Substitutions in a nanobody directed at a DUF4242 protein

The target was a DUF4242 domain-containing protein from a Chloroflexota bacterium.

Target sequence: MPMFLDHHKIVPPPAMVEESRKAIKAGAKSPQGVKGVNGFYSSTESWCLTEAPNAKAVHDYHDAMGIKMGPGDVTEVKSIV

Starting nanobody, numbered sequentially along the chain: QVQLQESGGGLVQAGGSLRLSCAASGSLFRFLIMDWDRQAPGKQRELVATITSNGRTNYADSVKGRFTISRDNAKNTVYLQMNSLKPEDTAVYYCNAKMLLLGGTSKDYWGQGTQVTVSS

Co-folded model of the target and the binder:
Amino acid sequence: MPMFLDHHKIVPPPAMVEESRKAIKAGAKSPQGVKGVNGFYSSTESWCLTEAPNAKAVHDYHDAMGIKMGPGDVTEVKSIV
Amino acid sequence: QVQLQESGGGLVQAGGSLRLSCAASGSLFRFLIMDWDRQAPGKQRELVATITSNGRTNYADSVKGRFTISRDNAKNTVYLQMNSLKPEDTAVYYCNAKMLLLGGTSKDYWGQGTQVTVSS
């Protein structure tokens, strides 16, 4: 299944990080078929690494949550590990 | 770590109005999608209205034009203005919050519910 890296200008609060960690470890999948692989954040931004059927599924998930992602905010990637 | 407290329910005559409130605890409110659901006796819970973190709204067909959902991020509160109430609107109304998680899923939080009774 393809992997996608998406980018947000959001610094996740600690509670969001903890709940995200639990969901990723549990293998949770969204209704659109988006499954978290990992998350990354800095002092100003965050990134999600996900498996999904296609980029549209990643965009549709964010639209359902009220977050409009631009074309450059979701990139198909391959992992070296 | 979000606690939700509903208020504003009660008894009202058909054609009347009520405003429900749901106050959220903590600092996460601006990240939350807020819903109102309802459950009438003997029926399944149904979605009534939703408001996204950026203010987009959606309504069940049965309440369009009569109910309005809104949010006040400064007060960590979501509202449901219910106008032109009908006996069919009688139900327990529940506040629900959804938090988007890194990695593409969400976490739900539920309130205890508030009773709305519409008499004919």

All structures and binding outcomes here are predictions from computed models, not measurements.

The first mutant carried F31H in CDR1, where the phenylalanine had rested against target residues I10, P13 and M16. Predicted affinity was about the same, and the starting design was kept. The histidine retained only the contact with P13, which suggested that the rest of this packing contributed little or was offset in some other way.

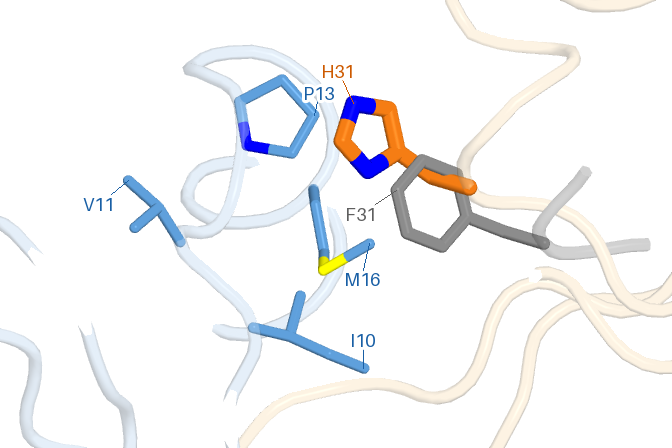
F31H with target residues I10, V11, P13 and M16, showing the old side chain in gray, the new one in orange and the target's residues in blue. Here and below, any dashes link polar atoms that lie close in one sampled model; the description keeps to bonds found in a majority of the models.

G104A added a methyl group to a CDR3 glycine that had only grazed the target's S30, V34 and Y61. The mutant ranked worse and was dropped. It could not be placed reliably on the target, so its contacts were unknown. Possibly there was little room for a side chain, or the loop needed a backbone conformation that glycine adopts more easily than other residues.

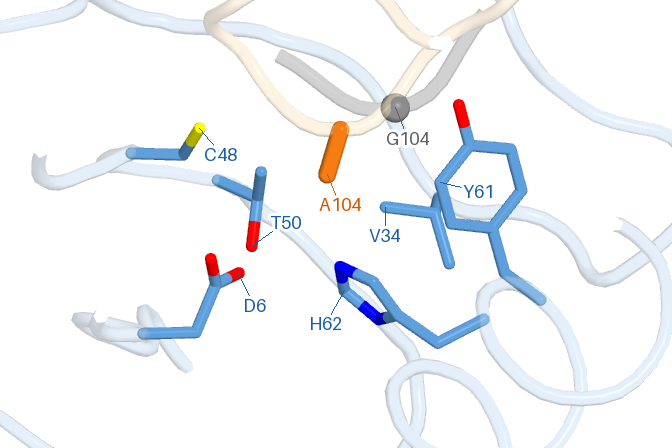
G104A with target residues D6, V34, C48, T50, Y61 and H62.

L101D, also in CDR3, replaced a leucine that lay against the target's E19 and S20. Predicted affinity was far lower, and leucine stayed. No dependable bound model emerged. A likely explanation was that aspartate removed nonpolar surface while bringing a negative charge close to that of E19.

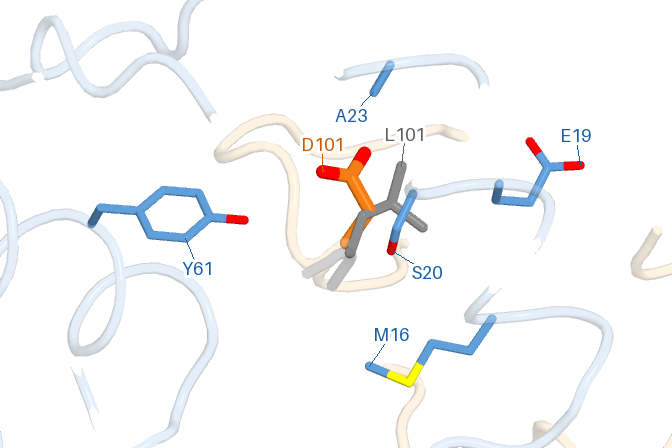
L101D with target residues M16, E19, S20, A23 and Y61.

L100M changed the neighbouring leucine, which sat on a hydrophobic patch formed by the target's Y61, M65 and I67. This mutant ranked better and became the best design so far. Methionine touched the same residues, while elsewhere the salt bridge between binder K107 and target E19 was lost. The contacts therefore did not explain the gain, although a flexible, unbranched side chain may have fitted the patch with less strain.

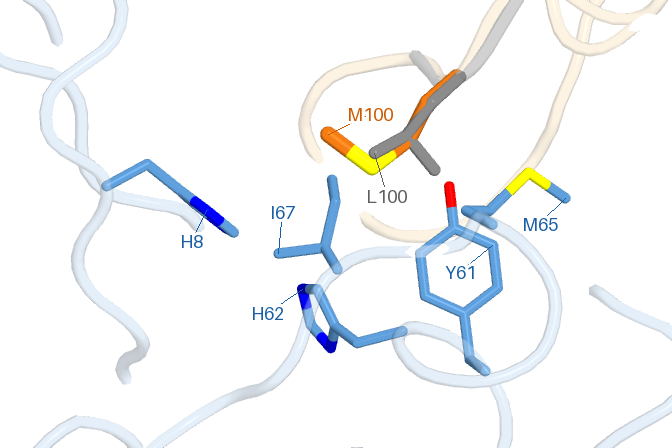
L100M with target residues H8, Y61, H62, M65 and I67.

With M100 carried forward, G104Q put a long polar side chain on the glycine that skimmed target S30, V34 and Y61. The substitution was predicted to be severely damaging and was not kept. The binding arrangement was uncertain. Glutamine can form hydrogen bonds, but any such benefit was apparently outweighed by crowding or by the loss of glycine's flexibility.

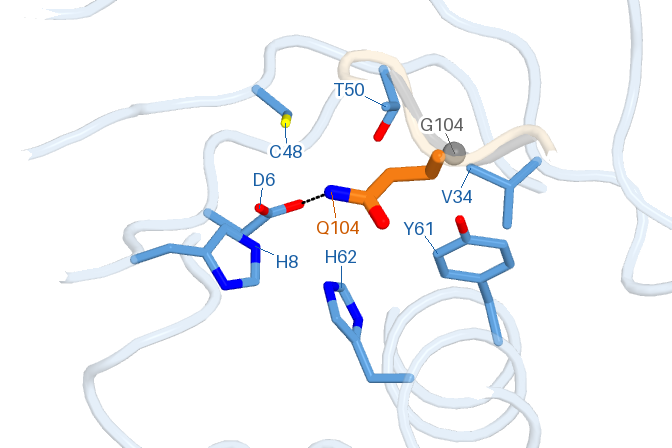
G104Q with target residues D6, H8, V34, C48, T50, Y61 and H62.

In CDR2, R56Y replaced an arginine that had donated a hydrogen bond to the backbone of target D63. The change was predicted to be tolerated, with no clear gain, so arginine remained. Tyrosine made no consistent contact with the target. The hydrogen bond thus seemed dispensable, as is common for polar contacts that compete with water.

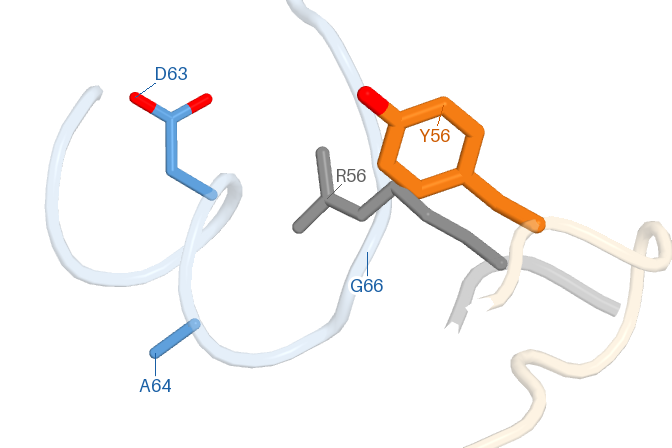
R56Y with target residues D63, A64 and G66.

G104M introduced a flexible, nonpolar side chain at the glycine lightly touching target S30, V34 and Y61. It ranked far worse than the best design so far and was discarded. No trustworthy complex was obtained. Since methionine fared much as glutamine had, the presence of a side chain probably mattered more than its polarity.

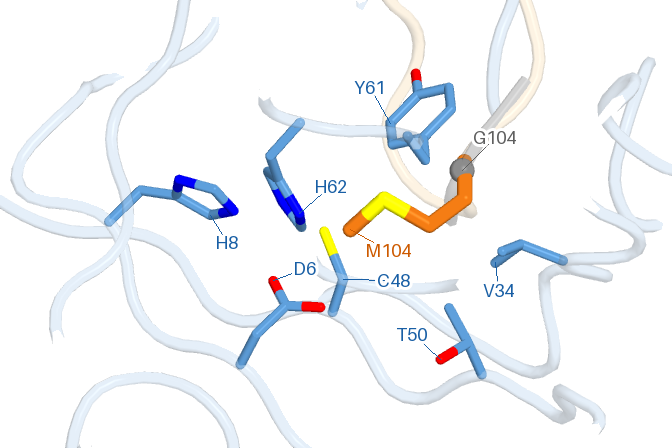
G104M with target residues D6, H8, V34, C48, T50, Y61 and H62.

The next mutant combined L28F, N54H and L101P, one in each CDR. Binder L28 had lain against target P13 and A15, binder N54 had brushed target G66, and binder L101 had contacted target E19 and S20. Predicted affinity was lower, and none of the three was retained. Phenylalanine kept the leucine's partners, and histidine settled against target G66 and I67. Proline held on to E19, lost S20 and formed a backbone hydrogen bond to target Y61.

Other binder residues shifted too. F31, M99 and L102 gained packing against target I10, A15 and G36, respectively, but M100 lost target Y61 and I67, and L102 lost target P12. Proline restricts the backbone and may have displaced its CDR3 neighbours, though its effect could not be separated from those of the other substitutions.

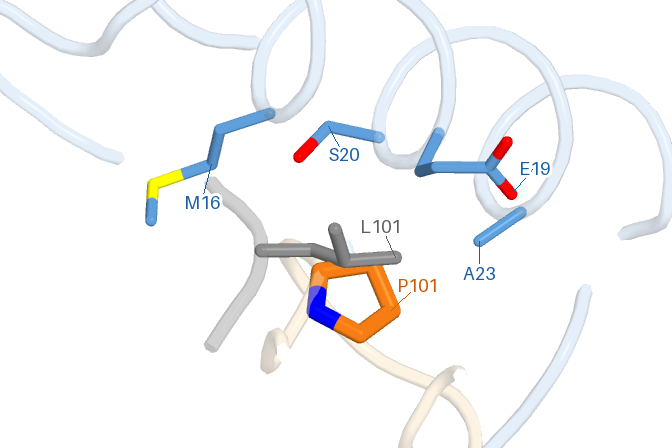
L101P with target residues M16, E19, S20 and A23.

T52Y, L101H and G104W were then made together. The CDR2 threonine had rested on target G66, the leucine on target E19 and S20, and the glycine had just reached target S30, V34 and Y61. The combination was expected to hurt greatly and was set aside. It gave no reliable bound structure. Given the earlier glycine replacements, tryptophan alone might have been enough, but the other two changes could also have contributed.

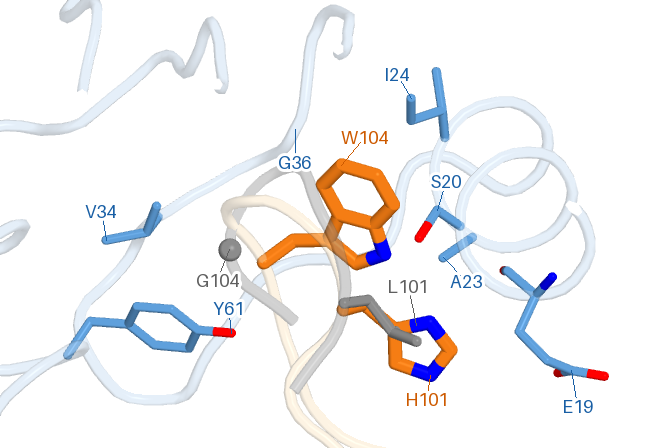
G104W and L101H with target residues E19, S20, A23, I24, V34, G36 and Y61.

G104I placed a branched hydrophobic residue where the glycine had made its faint contacts with target S30, V34 and Y61. Predicted affinity fell steeply, and glycine was retained. The nanobody's position on the target was again unresolved. Isoleucine both adds bulk and limits backbone angles, so crowding and loop distortion remained equally plausible.

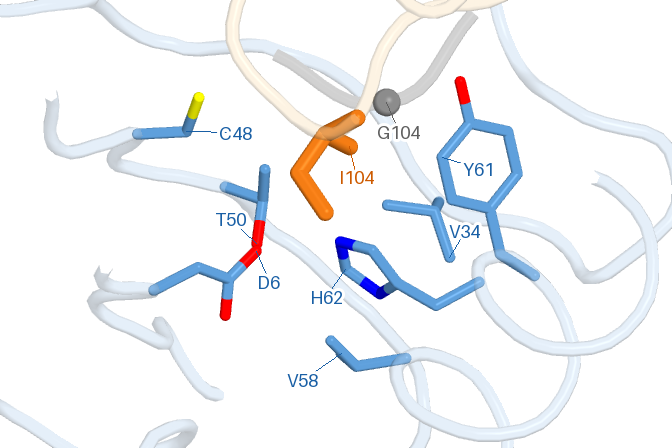
G104I with target residues D6, V34, C48, T50, V58, Y61 and H62.

A CDR1 mutant brought together L28E, L32A and I33V. Binder L28 had packed against target P13 and A15, binder L32 had no lasting partner on the target, and binder I33 had leaned on target M65. Predicted affinity was higher, and all three substitutions joined M100 in the best design so far. The glutamate only grazed P13, the alanine had no steady contact, and the valine still met M65.

Elsewhere, binder S53 gained hydrogen bonding to the backbone of target M65, and binder F31 gained contact with target I10. Binder T52 and M100 lost their packing against target G66 and M65, respectively. Smaller side chains in CDR1 may have let CDR2 settle against the target's backbone, but no single substitution could be credited.

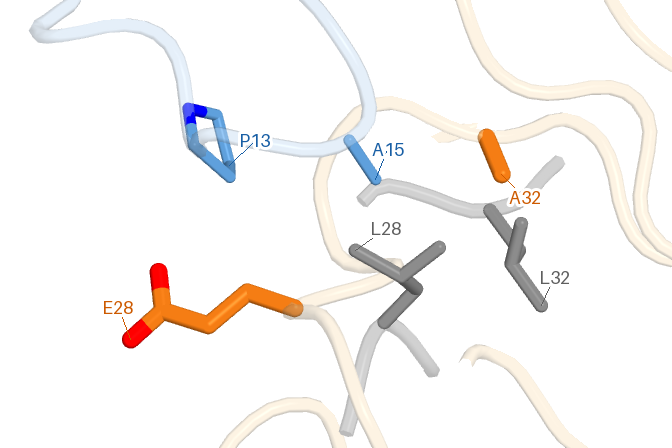
L28E and L32A with target residues P13 and A15.

F31I, S53Y and N54F followed as a group. The original phenylalanine had contacted target I10 and M16, the serine had hydrogen-bonded to the backbone of target M65 and G66, and the asparagine had lain against G66. The mutant ranked worse and was not carried forward. Neither I31 nor Y53 of the binder kept a stable contact, and F54 scarcely reached G66. Binder E28 picked up target A15, and binder F29 picked up A15 and M16, while binder M99 and M100 lost target E19 and M16, respectively. The new CDR1 packing apparently did not make up for the losses, whichever substitution caused them.

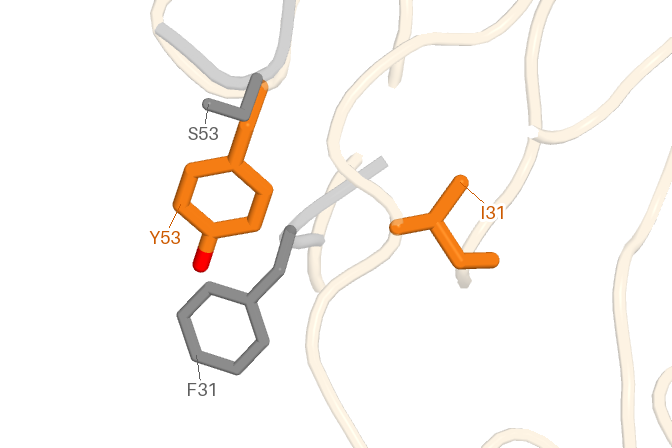
F31I and S53Y, with the old binder laid onto the new pose and no target residue close enough to be drawn.

V33Q exchanged the CDR1 valine resting on target M65 for a longer, polar residue. It was predicted to be damaging, so valine stayed. Glutamine made only glancing contact with target A64. The backbone-to-backbone hydrogen bond between binder S53 and target M65 disappeared, as did the packing of binder M100 against target M16. A compact nonpolar residue probably suited M65 better and helped keep CDR2 in place.

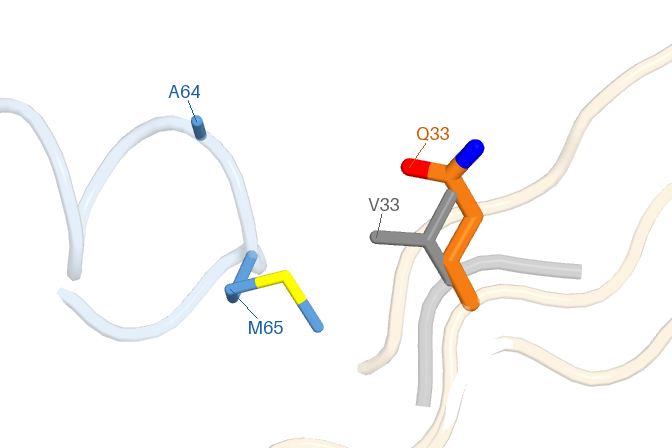
V33Q with target residues A64 and M65.

L101V, G104S and T105P altered CDR3 together. The leucine had touched target E19 and S20, and the glycine had skimmed target S30, V34 and Y61. The threonine had lain along target A28, K29 and S30, with its backbone hydrogen-bonded to Y61. This mutant ranked far worse and was dropped. Its contacts could not be modelled with confidence. Loss of the glycine was a plausible cause, as was stiffening of the loop by proline, but no substitution's effect was isolated.

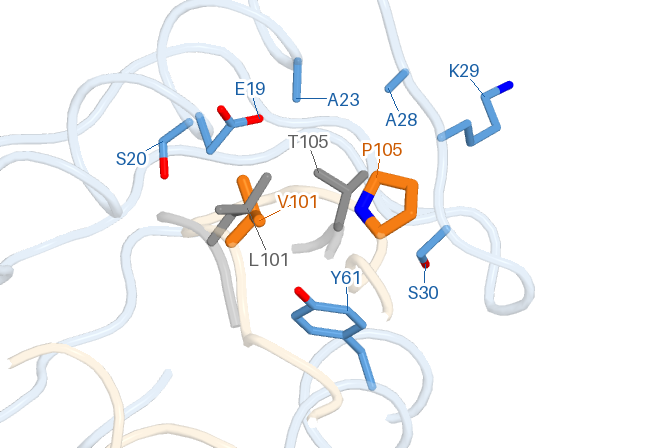
T105P and L101V with target residues E19, S20, A23, A28, K29, S30 and Y61.

S53I replaced the CDR2 serine that had bonded to the backbone of target M65 and G66 through its hydroxyl, and to M65 through its own backbone. The substitution was expected to help, and the mutant became the best design so far. Isoleucine preserved the backbone-to-backbone bond and packed against target M65 and I67. Binder T52 gained contact with M65, and binder N54 formed a backbone-to-backbone bond with G66, although binder M100 lost target Y61. Burying nonpolar surface and extending the backbone pairing probably outweighed the loss of the hydroxyl.

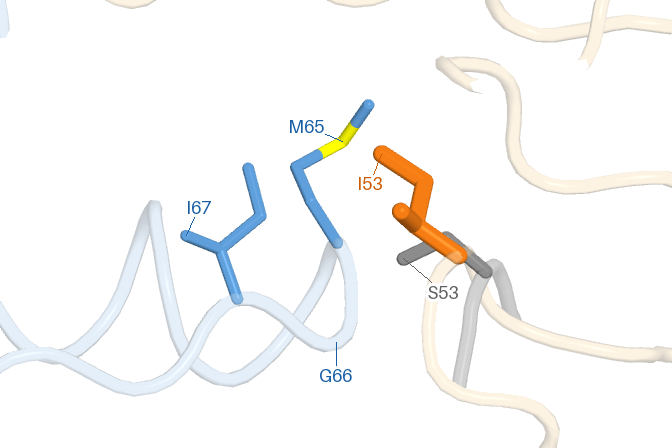
S53I with target residues M65, G66 and I67.

S27N changed a CDR1 serine in marginal contact with target P13 and A15. Predicted affinity was essentially unchanged, and serine was kept. Asparagine found no regular partner, consistent with a peripheral position that contributed little.

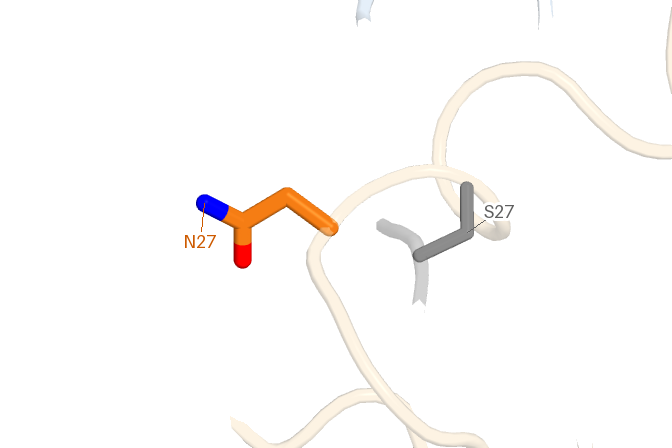
S27N, with the old binder laid onto the new pose and no target residue close enough to be drawn.

The best design overall carried L28E, L32A, I33V, S53I and L100M. It ranked far better than the starting nanobody, and its interface was predicted with confidence.

Final sequence: QVQLQESGGGLVQAGGSLRLSCAASGSEFRFAVMDWDRQAPGKQRELVATITINGRTNYADSVKGRFTISRDNAKNTVYLQMNSLKPEDTAVYYCNAKMMLLGGTSKDYWGQGTQVTVSS

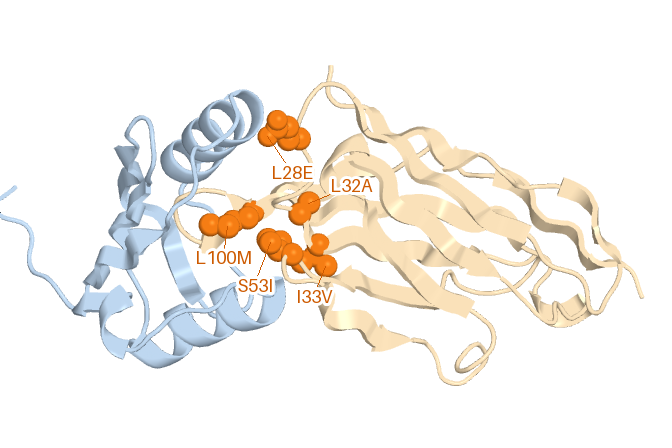
The whole final complex, with the target in pale blue, the binder in pale orange and the side chains that differ from the start as orange spheres.

The predictions favored a binder that covered the target's M65 and I67 with nonpolar side chains, here V33, I53 and M100, while the backbone of binder residues 53 and 54 paired with target M65 and G66. In CDR3, hydrophobic M99, L101 and L102 lay along the target helix spanning A15 to S20, with L102 also reaching target P12 and C48. Backbone hydrogen bonds tied binder G103 and T105 to target G36 and Y61, respectively, although binder positions 99, 102 and 103 were never varied. Binder F31 covered target I10, P13 and M16, and binder R56 formed a salt bridge with target D63, yet earlier designs had tolerated F31H and R56Y.

Most consistently, the predictions favored glycine at binder position 104, despite its light contacts. The changes to avoid were a side chain there, especially one larger than alanine's, aspartate at binder position 101 beside the target's E19, and glutamine in place of the compact nonpolar residue at binder position 33.